# An antibody Fv against antibiotic biosynthesis monooxygenase

The target is an antibiotic biosynthesis monooxygenase from Planctomycetota, or possibly one domain of it.

Target sequence: MIHVLAQIIVKPGQKEKVLEEFLKIVDQVRAEPGCLEYGAAVEIPSGIPVQPPVRENVIHVIEKWESLEALQQHLQAAPLQTFLQQAGPSIEQIVASVLQPVGPSVY

Starting Fv: VH: EVQLVQSGAEVKKPGASVKVSCKASGYTFTGYIMHWVRQAPGQGLEWIGGIAPQDGKAIYRRKFQGRVTMTADTSTSTVYMELSSLRSEDTAVYYCARLDLFSSAYWGQGTLVTVSS VL: DVQVTQSPSSLSASVGDRVTITCRSSQSIKGYYFMTPFSWYLHKPGKAPQLLIYEASKRASGVPDRFSGSGSGTDFTLTISSLQPEDFATYYCMQSQGAPITFGQGTKVEIK

This is the structural model for those sequences.
Amino acid sequence: MIHVLAQIIVKPGQKEKVLEEFLKIVDQVRAEPGCLEYGAAVEIPSGIPVQPPVRENVIHVIEKWESLEALQQHLQAAPLQTFLQQAGPSIEQIVASVLQPVGPSVY
Amino acid sequence: EVQLVQSGAEVKKPGASVKVSCKASGYTFTGYIMHWVRQAPGQGLEWIGGIAPQDGKAIYRRKFQGRVTMTADTSTSTVYMELSSLRSEDTAVYYCARLDLFSSAYWGQGTLVTVSS
Amino acid sequence: DVQVTQSPSSLSASVGDRVTITCRSSQSIKGYYFMTPFSWYLHKPGKAPQLLIYEASKRASGVPDRFSGSGSGTDFTLTISSLQPEDFATYYCMQSQGAPITFGQGTKVEIK
Repeated sequence: MIHVLAQIIVKPGQKEKVLEEFLKIVDQVRAEPGCLEYGAAVEIPSGIPVQPPVRENVIHVIEKWESLEALQQHLQAAPLQTFLQQAGPSIEQIVASVLQPVGPSVY
Repeated sequence: EVQLVQSGAEVKKPGASVKVSCKASGYTFTGYIMHWVRQAPGQGLEWIGGIAPQDGKAIYRRKFQGRVTMTADTSTSTVYMELSSLRSEDTAVYYCARLDLFSSAYWGQGTLVTVSS
Repeated sequence: DVQVTQSPSSLSASVGDRVTITCRSSQSIKGYYFMTPFSWYLHKPGKAPQLLIYEASKRASGVPDRFSGSGSGTDFTLTISSLQPEDFATYYCMQSQGAPITFGQGTKVEIK
């Protein structure tokens, strides 16, 4: 099992457009082989001292995949490619961490 | 093995329409976007658009918007591209292709469309 | 739209020559996750385009080691370390970061 923490850094004024396109494909991604979790999140102010200032232009994608092979198939699959084709002009950058869980897992 | 097999050559008059088919085999048809690319004589490669077969949604290059329609038939694993209001500059070889963004590409054999008076 | 400008438009070379082809994109190709959506194709008349390089630098299956790709951001290079008779063809770069997918204008590599 692997975790992915991705950040979609959007161009000014484009966050809602990118979210709209993302939400169109979420159910399709969740149905892909080996997808355990897949969803978007935005930063909120919490008052927690270690939280940096909220970034308005960032969408987080929190993912869990059964294997690296499942993730690699997802990166080539039509749902993600449709999103990138539609939203790509509104995106400044996507960065990601691919993570091996350490210790006991719920899954 | 992945195979993309296209329909045969077409000769058309200006103002007509053409519909080119592309039958896919060797992979999960609904899992990947099918693209259409053309090459006119003496010209480079030109992307026309792409279709996601699962939901039938297509994206077209702006210059073709309004003249091109892409459809998919999941029961036959076949994608179609229809180009209307044909002009002589639409004479080209038309390819269907699975252009995986990050690892591989598979191309049909090409379909020559000739538009002549 | 992302424009890709390829140079040179043509070149003449002999078997055994080192050949370098460059592409420059109008916007940075920043990649998605850990993959760069930038590719190189070989095209011969009467045949479908053949993928040579994907992810800017990875050779496709069956492509000889004399072909190499490099670059990031806006600047990308295809190098043929020692040109062979079967390498005389037209070469295209392609960006696929977002729609529309765009190709370079092509580089025709001819026998000197």

The site combines a largely helical, glutamine-rich stretch of the target, Q73 to P89, with a strand carrying E92, I94 and A96. Numbering is sequential along each chain. Every structure and binding outcome here is a prediction, with no experimental measurement behind it. Each step mutates the parent, the best design so far.

## CDR-L1 and the target strand

Problem 1. Light-chain G31 only grazes target I94. Would G31E be a gain or a loss for predicted binding?

Solution. A gain, and this variant becomes the parent. Light-chain E31 and Y33 both form backbone hydrogen bonds with target I94, while Y33 loses its hydrogen bond to target E63. Replacing flexible glycine probably steadies the loop against the strand.

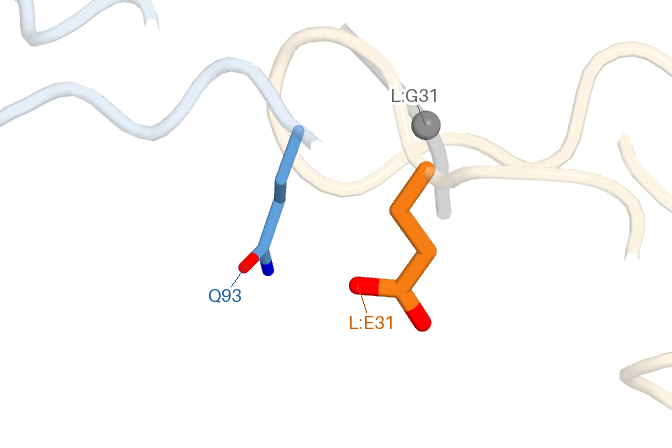
Light-chain G31E near target Q93, with the old side chain gray, the new one orange and the target blue. Throughout, dashed lines are the polar contacts of just the one model drawn; some don't hold up in repeat predictions, and the text doesn't count them.

## The heavy-chain loops

Problem 2. Heavy-chain D55 hydrogen-bonds to target Q28, and heavy-chain F102 rests against target L75 and Q76. Would D55Y+F102S be considered affinity-maturing?

Solution. No, predicted affinity erodes sharply, and the parent stays. No reliable complex emerges. Losing either the hydrogen bond or the aromatic packing could be responsible.

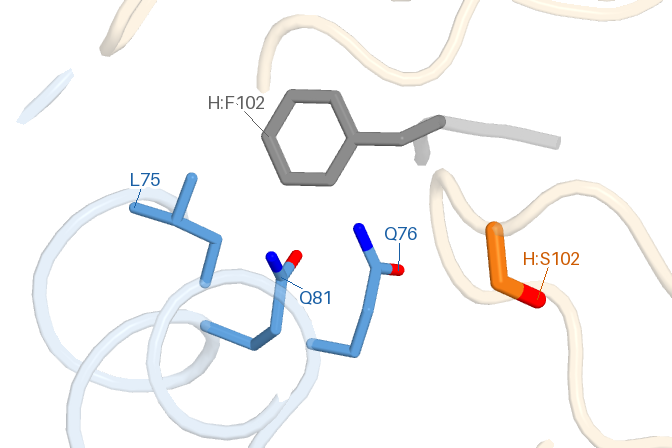
Heavy-chain F102S with target L75, Q76 and Q81.

Problem 3. Heavy-chain D100 brushes target Q76, and heavy-chain L101 lies against target Q81. What happens to affinity with D100L+L101R?

Solution. Predicted affinity falls steeply, so the pair is dropped. The binding position becomes uncertain. Removing an acid and adding a bulky cation may disturb CDR-H3, but neither mutation is tested alone.

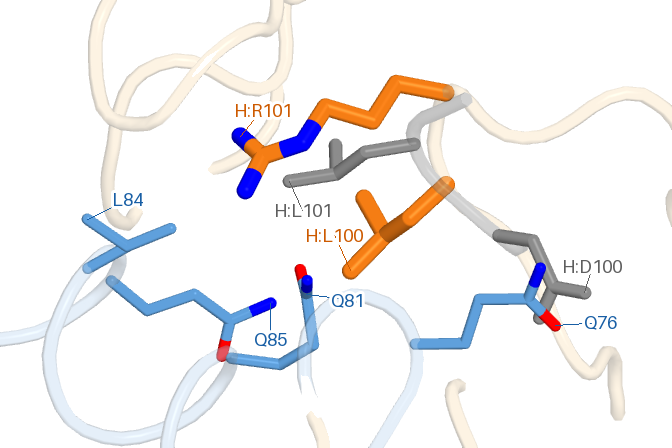
Heavy-chain D100L+L101R with target Q76, Q81, L84 and Q85.

## Across the strand and helices

Problem 4. Light-chain F34 sits against target A96. How would F34V change engagement with the target?

Solution. It weakens modelled engagement and is not kept. Valine only skims target I94, and heavy-chain I59 loses its packing against target Q85. A beta-branched side chain may suit this loop's shape poorly.

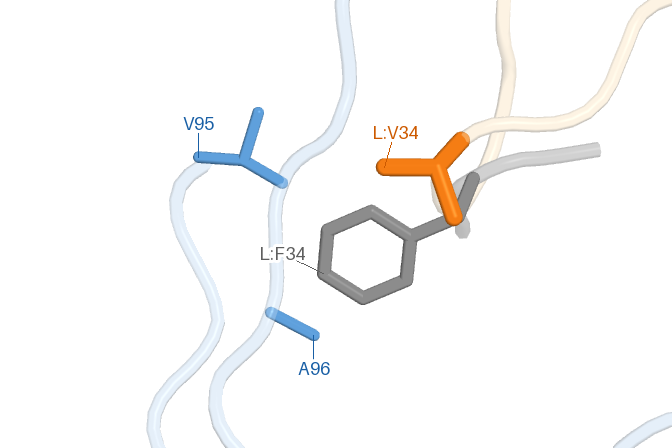
Light-chain F34V with target V95 and A96.

Problem 5. Heavy-chain I33 contacts target A78, Q81 and T82, while heavy-chain D100 grazes target Q76. Would I33Q+D100S be a gain or a loss?

Solution. Neither: predicted binding is about the same, and the parent stays. The new glutamine hydrogen-bonds to target Q81, T82 and Q85, and heavy-chain H35 and L99 also bond to Q81. The serine makes only faint contact. The added bonds may merely repay the cost of stripping water from polar groups.

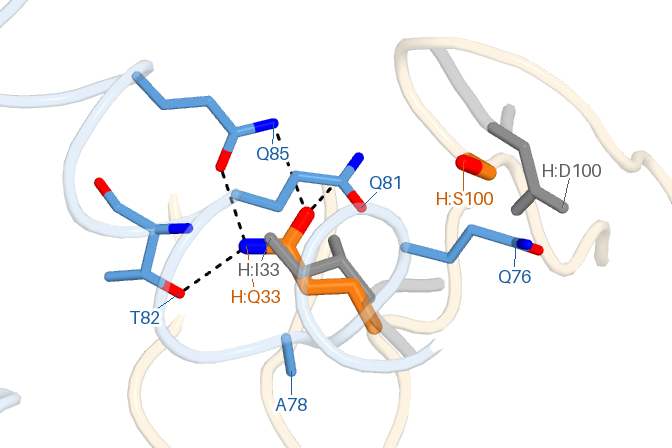
Heavy-chain I33Q+D100S with target Q76, A78, Q81, T82 and Q85.

Problem 6. Heavy-chain D100 has only its light contact with target Q76. Would D100Q mature affinity?

Solution. No, it erodes predicted affinity and is discarded. Glutamine touches Q76 just as lightly, while light-chain Y33 trades its backbone bond with target I94 for a hydrogen bond to target E63. The local contacts do not explain the loss, so the effect may be indirect.

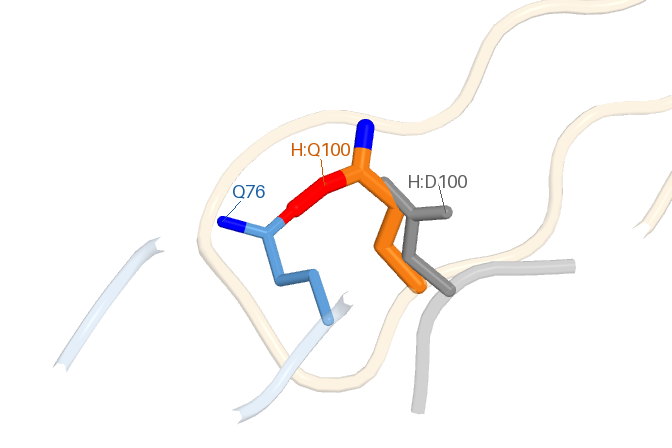
Heavy-chain D100Q with target Q76.

## The aromatic side chains and CDR-L3

Problem 7. Light-chain Y32 lies against target L84 and I94 and hydrogen-bonds to the backbone of target G88. Light-chain A99 meets target Q85 through packing and a backbone hydrogen bond. What happens to affinity with Y32I+A99P?

Solution. Computed affinity falls a long way, and the parent stands. The Fv cannot be placed with confidence. Isoleucine lacks tyrosine's ring and hydroxyl, while proline restricts the backbone and has no amide hydrogen, so either could do the damage.

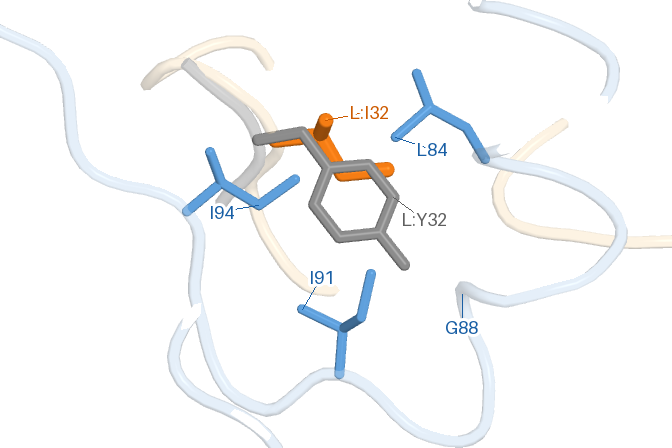
Light-chain Y32I with target L84, G88, I91 and I94.

Problem 8. Light-chain Y33 nestles among target L75, I94 and A96 and shares a backbone bond with I94. How would Y33I change engagement?

Solution. It greatly weakens predicted engagement and is rejected. No dependable structure results, but this single mutation suggests that the hydrophobic patch needs a ring's reach and breadth.

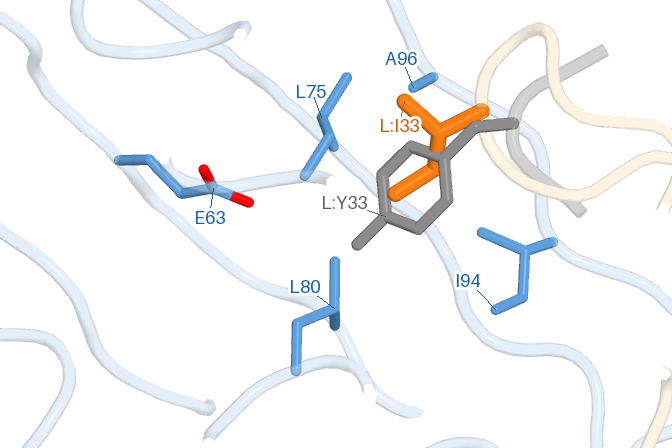
Light-chain Y33I with target E63, L75, L80, I94 and A96.

Problem 9. Heavy-chain F102 leans on target L75 and Q76. Would F102R be a gain or a loss?

Solution. A large predicted loss, leaving the parent in place. The binding geometry is unresolved. Together with the serine of step 2, this suggests that the position needs nonpolar bulk.

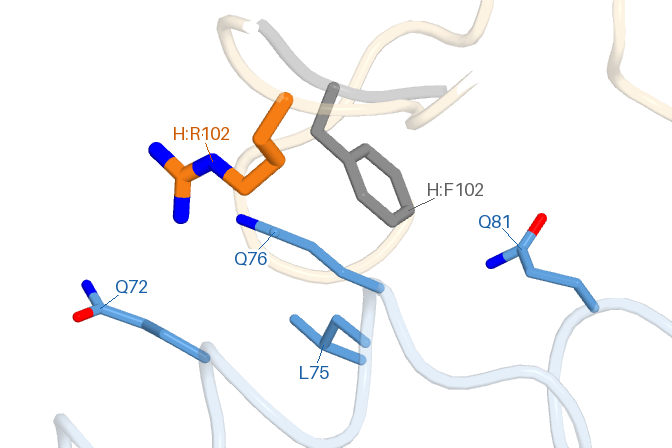
Heavy-chain F102R with target Q72, L75, Q76 and Q81.

Problem 10. Light-chain M35 scarcely reaches target L75, and light-chain A99 both packs and bonds with target Q85. Would M35L+A99N count as affinity-maturing?

Solution. No, expected affinity erodes, and neither mutation is kept. Leucine makes no lasting contact, and asparagine keeps the backbone bond to Q85 but loses the packing. New contacts from light-chain Y33 to target E63 and light-chain F34 to target V98 apparently do not compensate. Either mutation could be the cause.

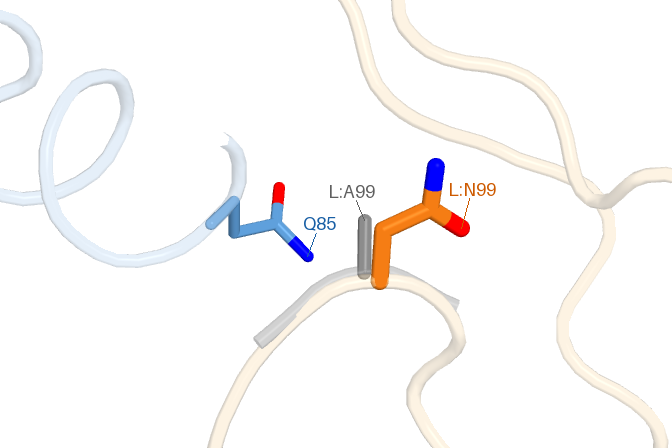
Light-chain A99N with target Q85.

## CDR-H1 and the other contact loops

Problem 11. Heavy-chain I33 sits against target A78, Q81 and T82. What happens to affinity when I33L is introduced?

Solution. Predicted affinity rises, and the mutation joins light-chain G31E in the parent. Leucine still packs against A78 and Q81 but no longer against T82. Its different branching may fit the helix more comfortably, though the contacts alone do not explain the gain.

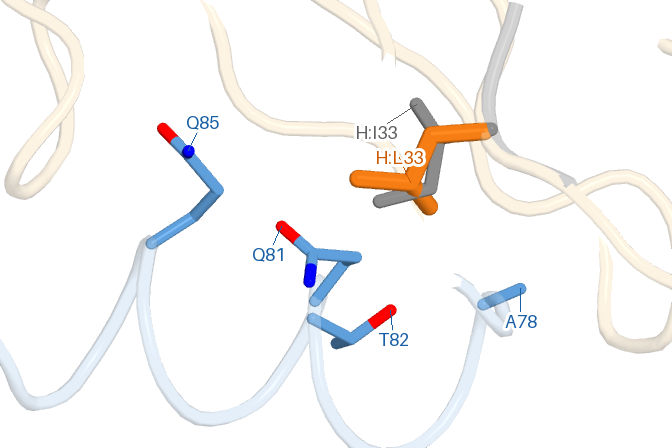
Heavy-chain I33L with target A78, Q81, T82 and Q85.

Problem 12. Heavy-chain Y32 rests on target Q76, while heavy-chain S103 has no stable contact in this parent. How would Y32W+S103I change engagement?

Solution. Modelled engagement weakens severely, and the pair is dropped. Both new side chains press on Q76, and heavy-chain D55 loses its bond to target Q28. Light-chain K30 loses its salt bridge with target E92 and sits near the like-charged target K11. The added bulk may shift the whole Fv.

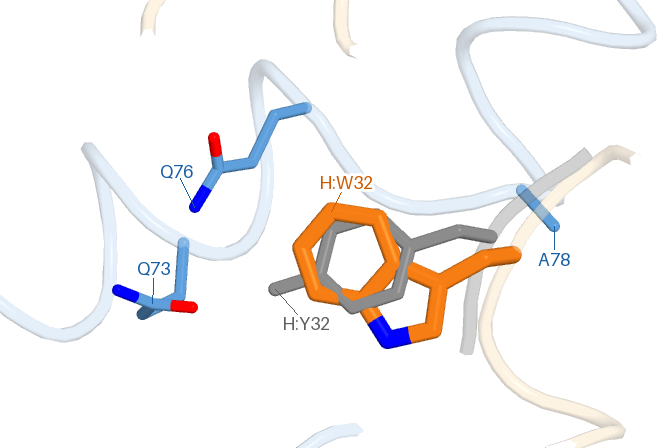
Heavy-chain Y32W with target Q73, Q76 and A78.

Problem 13. Heavy-chain K57 makes no consistent contact, and light-chain F34 lies against target A96. Would K57T+F34G be a gain or a loss?

Solution. A predicted gain, and both mutations enter the parent. Threonine grazes target T82, and glycine grazes target I94. Heavy-chain Y32 gains a hydrogen bond to target Q73. Light-chain K30 now packs against target I91, again nearing target K11 and losing the salt bridge, so that bridge seems dispensable. Glycine may allow a loop shape that valine does not, but the credit could equally belong to K57T.

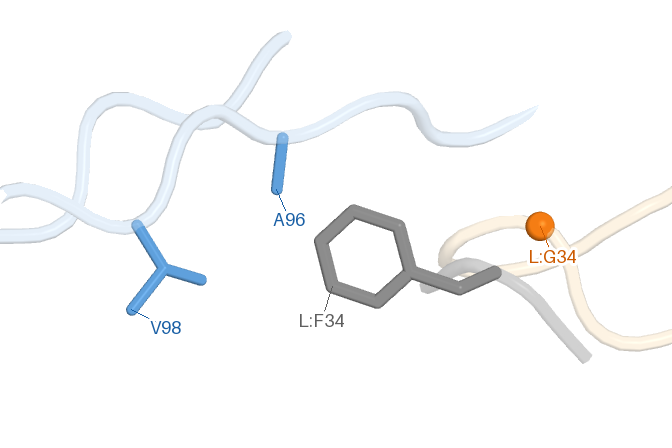
Light-chain F34G with target A96 and V98.

Problem 14. Heavy-chain G31 shares a backbone hydrogen bond with target A78. Would G31K be affinity-maturing?

Solution. No, predicted affinity stays roughly flat, and the parent is retained. Lysine keeps that bond and adds one to target Q73, perhaps too exposed to water to contribute much.

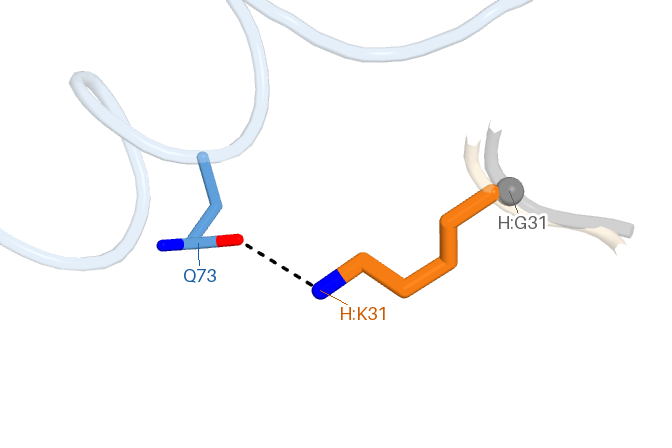
Heavy-chain G31K with target Q73.

Problem 15. Heavy-chain S104 has no persistent target contact. What happens to affinity with S104G?

Solution. Predicted affinity holds about steady, and the parent stays. Glycine makes no regular contact either, which probably explains the indifference.

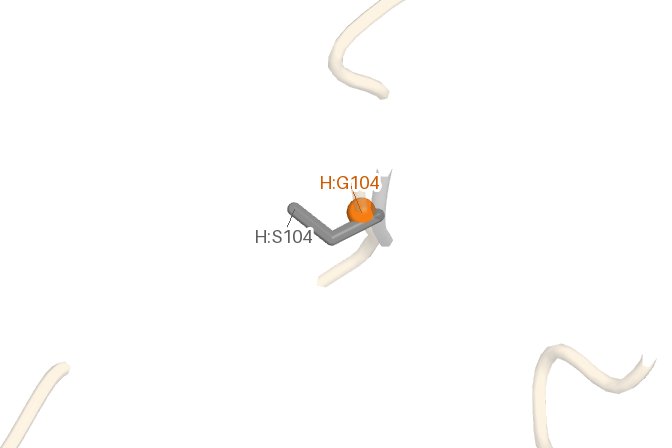
Heavy-chain S104G, with no target residue close enough to draw.

## The whole interface

The best design carries light-chain G31E+F34G and heavy-chain I33L+K57T. It is predicted to bind far better than the start, with a confidently modelled interface.

Final Fv: VH: EVQLVQSGAEVKKPGASVKVSCKASGYTFTGYLMHWVRQAPGQGLEWIGGIAPQDGTAIYRRKFQGRVTMTADTSTSTVYMELSSLRSEDTAVYYCARLDLFSSAYWGQGTLVTVSS VL: DVQVTQSPSSLSASVGDRVTITCRSSQSIKEYYGMTPFSWYLHKPGKAPQLLIYEASKRASGVPDRFSGSGSGTDFTLTISSLQPEDFATYYCMQSQGAPITFGQGTKVEIK

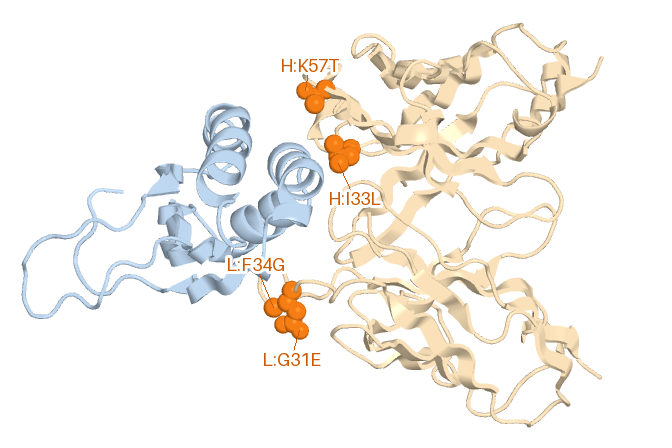
The final complex, with the target pale blue, the binder pale orange and side chains that differ from the start as orange spheres.

Along the target strand, the predictions favor backbone hydrogen bonds from light-chain E31 and Y33 to target I94. They also favor aromatic rings at light-chain Y32 and Y33, which together cover target L75, L80, L84, I91, I94 and A96. The evidence is clearest for Y33.

On the helical face, they favor leucine at heavy-chain 33 against target A78 and Q81, and a nonpolar ring at heavy-chain 102, which meets target L84 in the final model. Small light-chain A99 suits target Q85, while heavy-chain Y32 and D55 supply hydrogen bonds to target Q73 and Q28. Light-chain G34 and heavy-chain T57 are supported only as a pair.

The predictions disfavor isoleucine at light-chain 33, valine at light-chain 34, glutamine at heavy-chain 100, arginine at heavy-chain 102, and enlarging heavy-chain 32 and 103 together. Extra hydrogen bonds to the target's glutamines do not reliably improve predicted binding, so backbone pairing and well-fitted nonpolar side chains come first.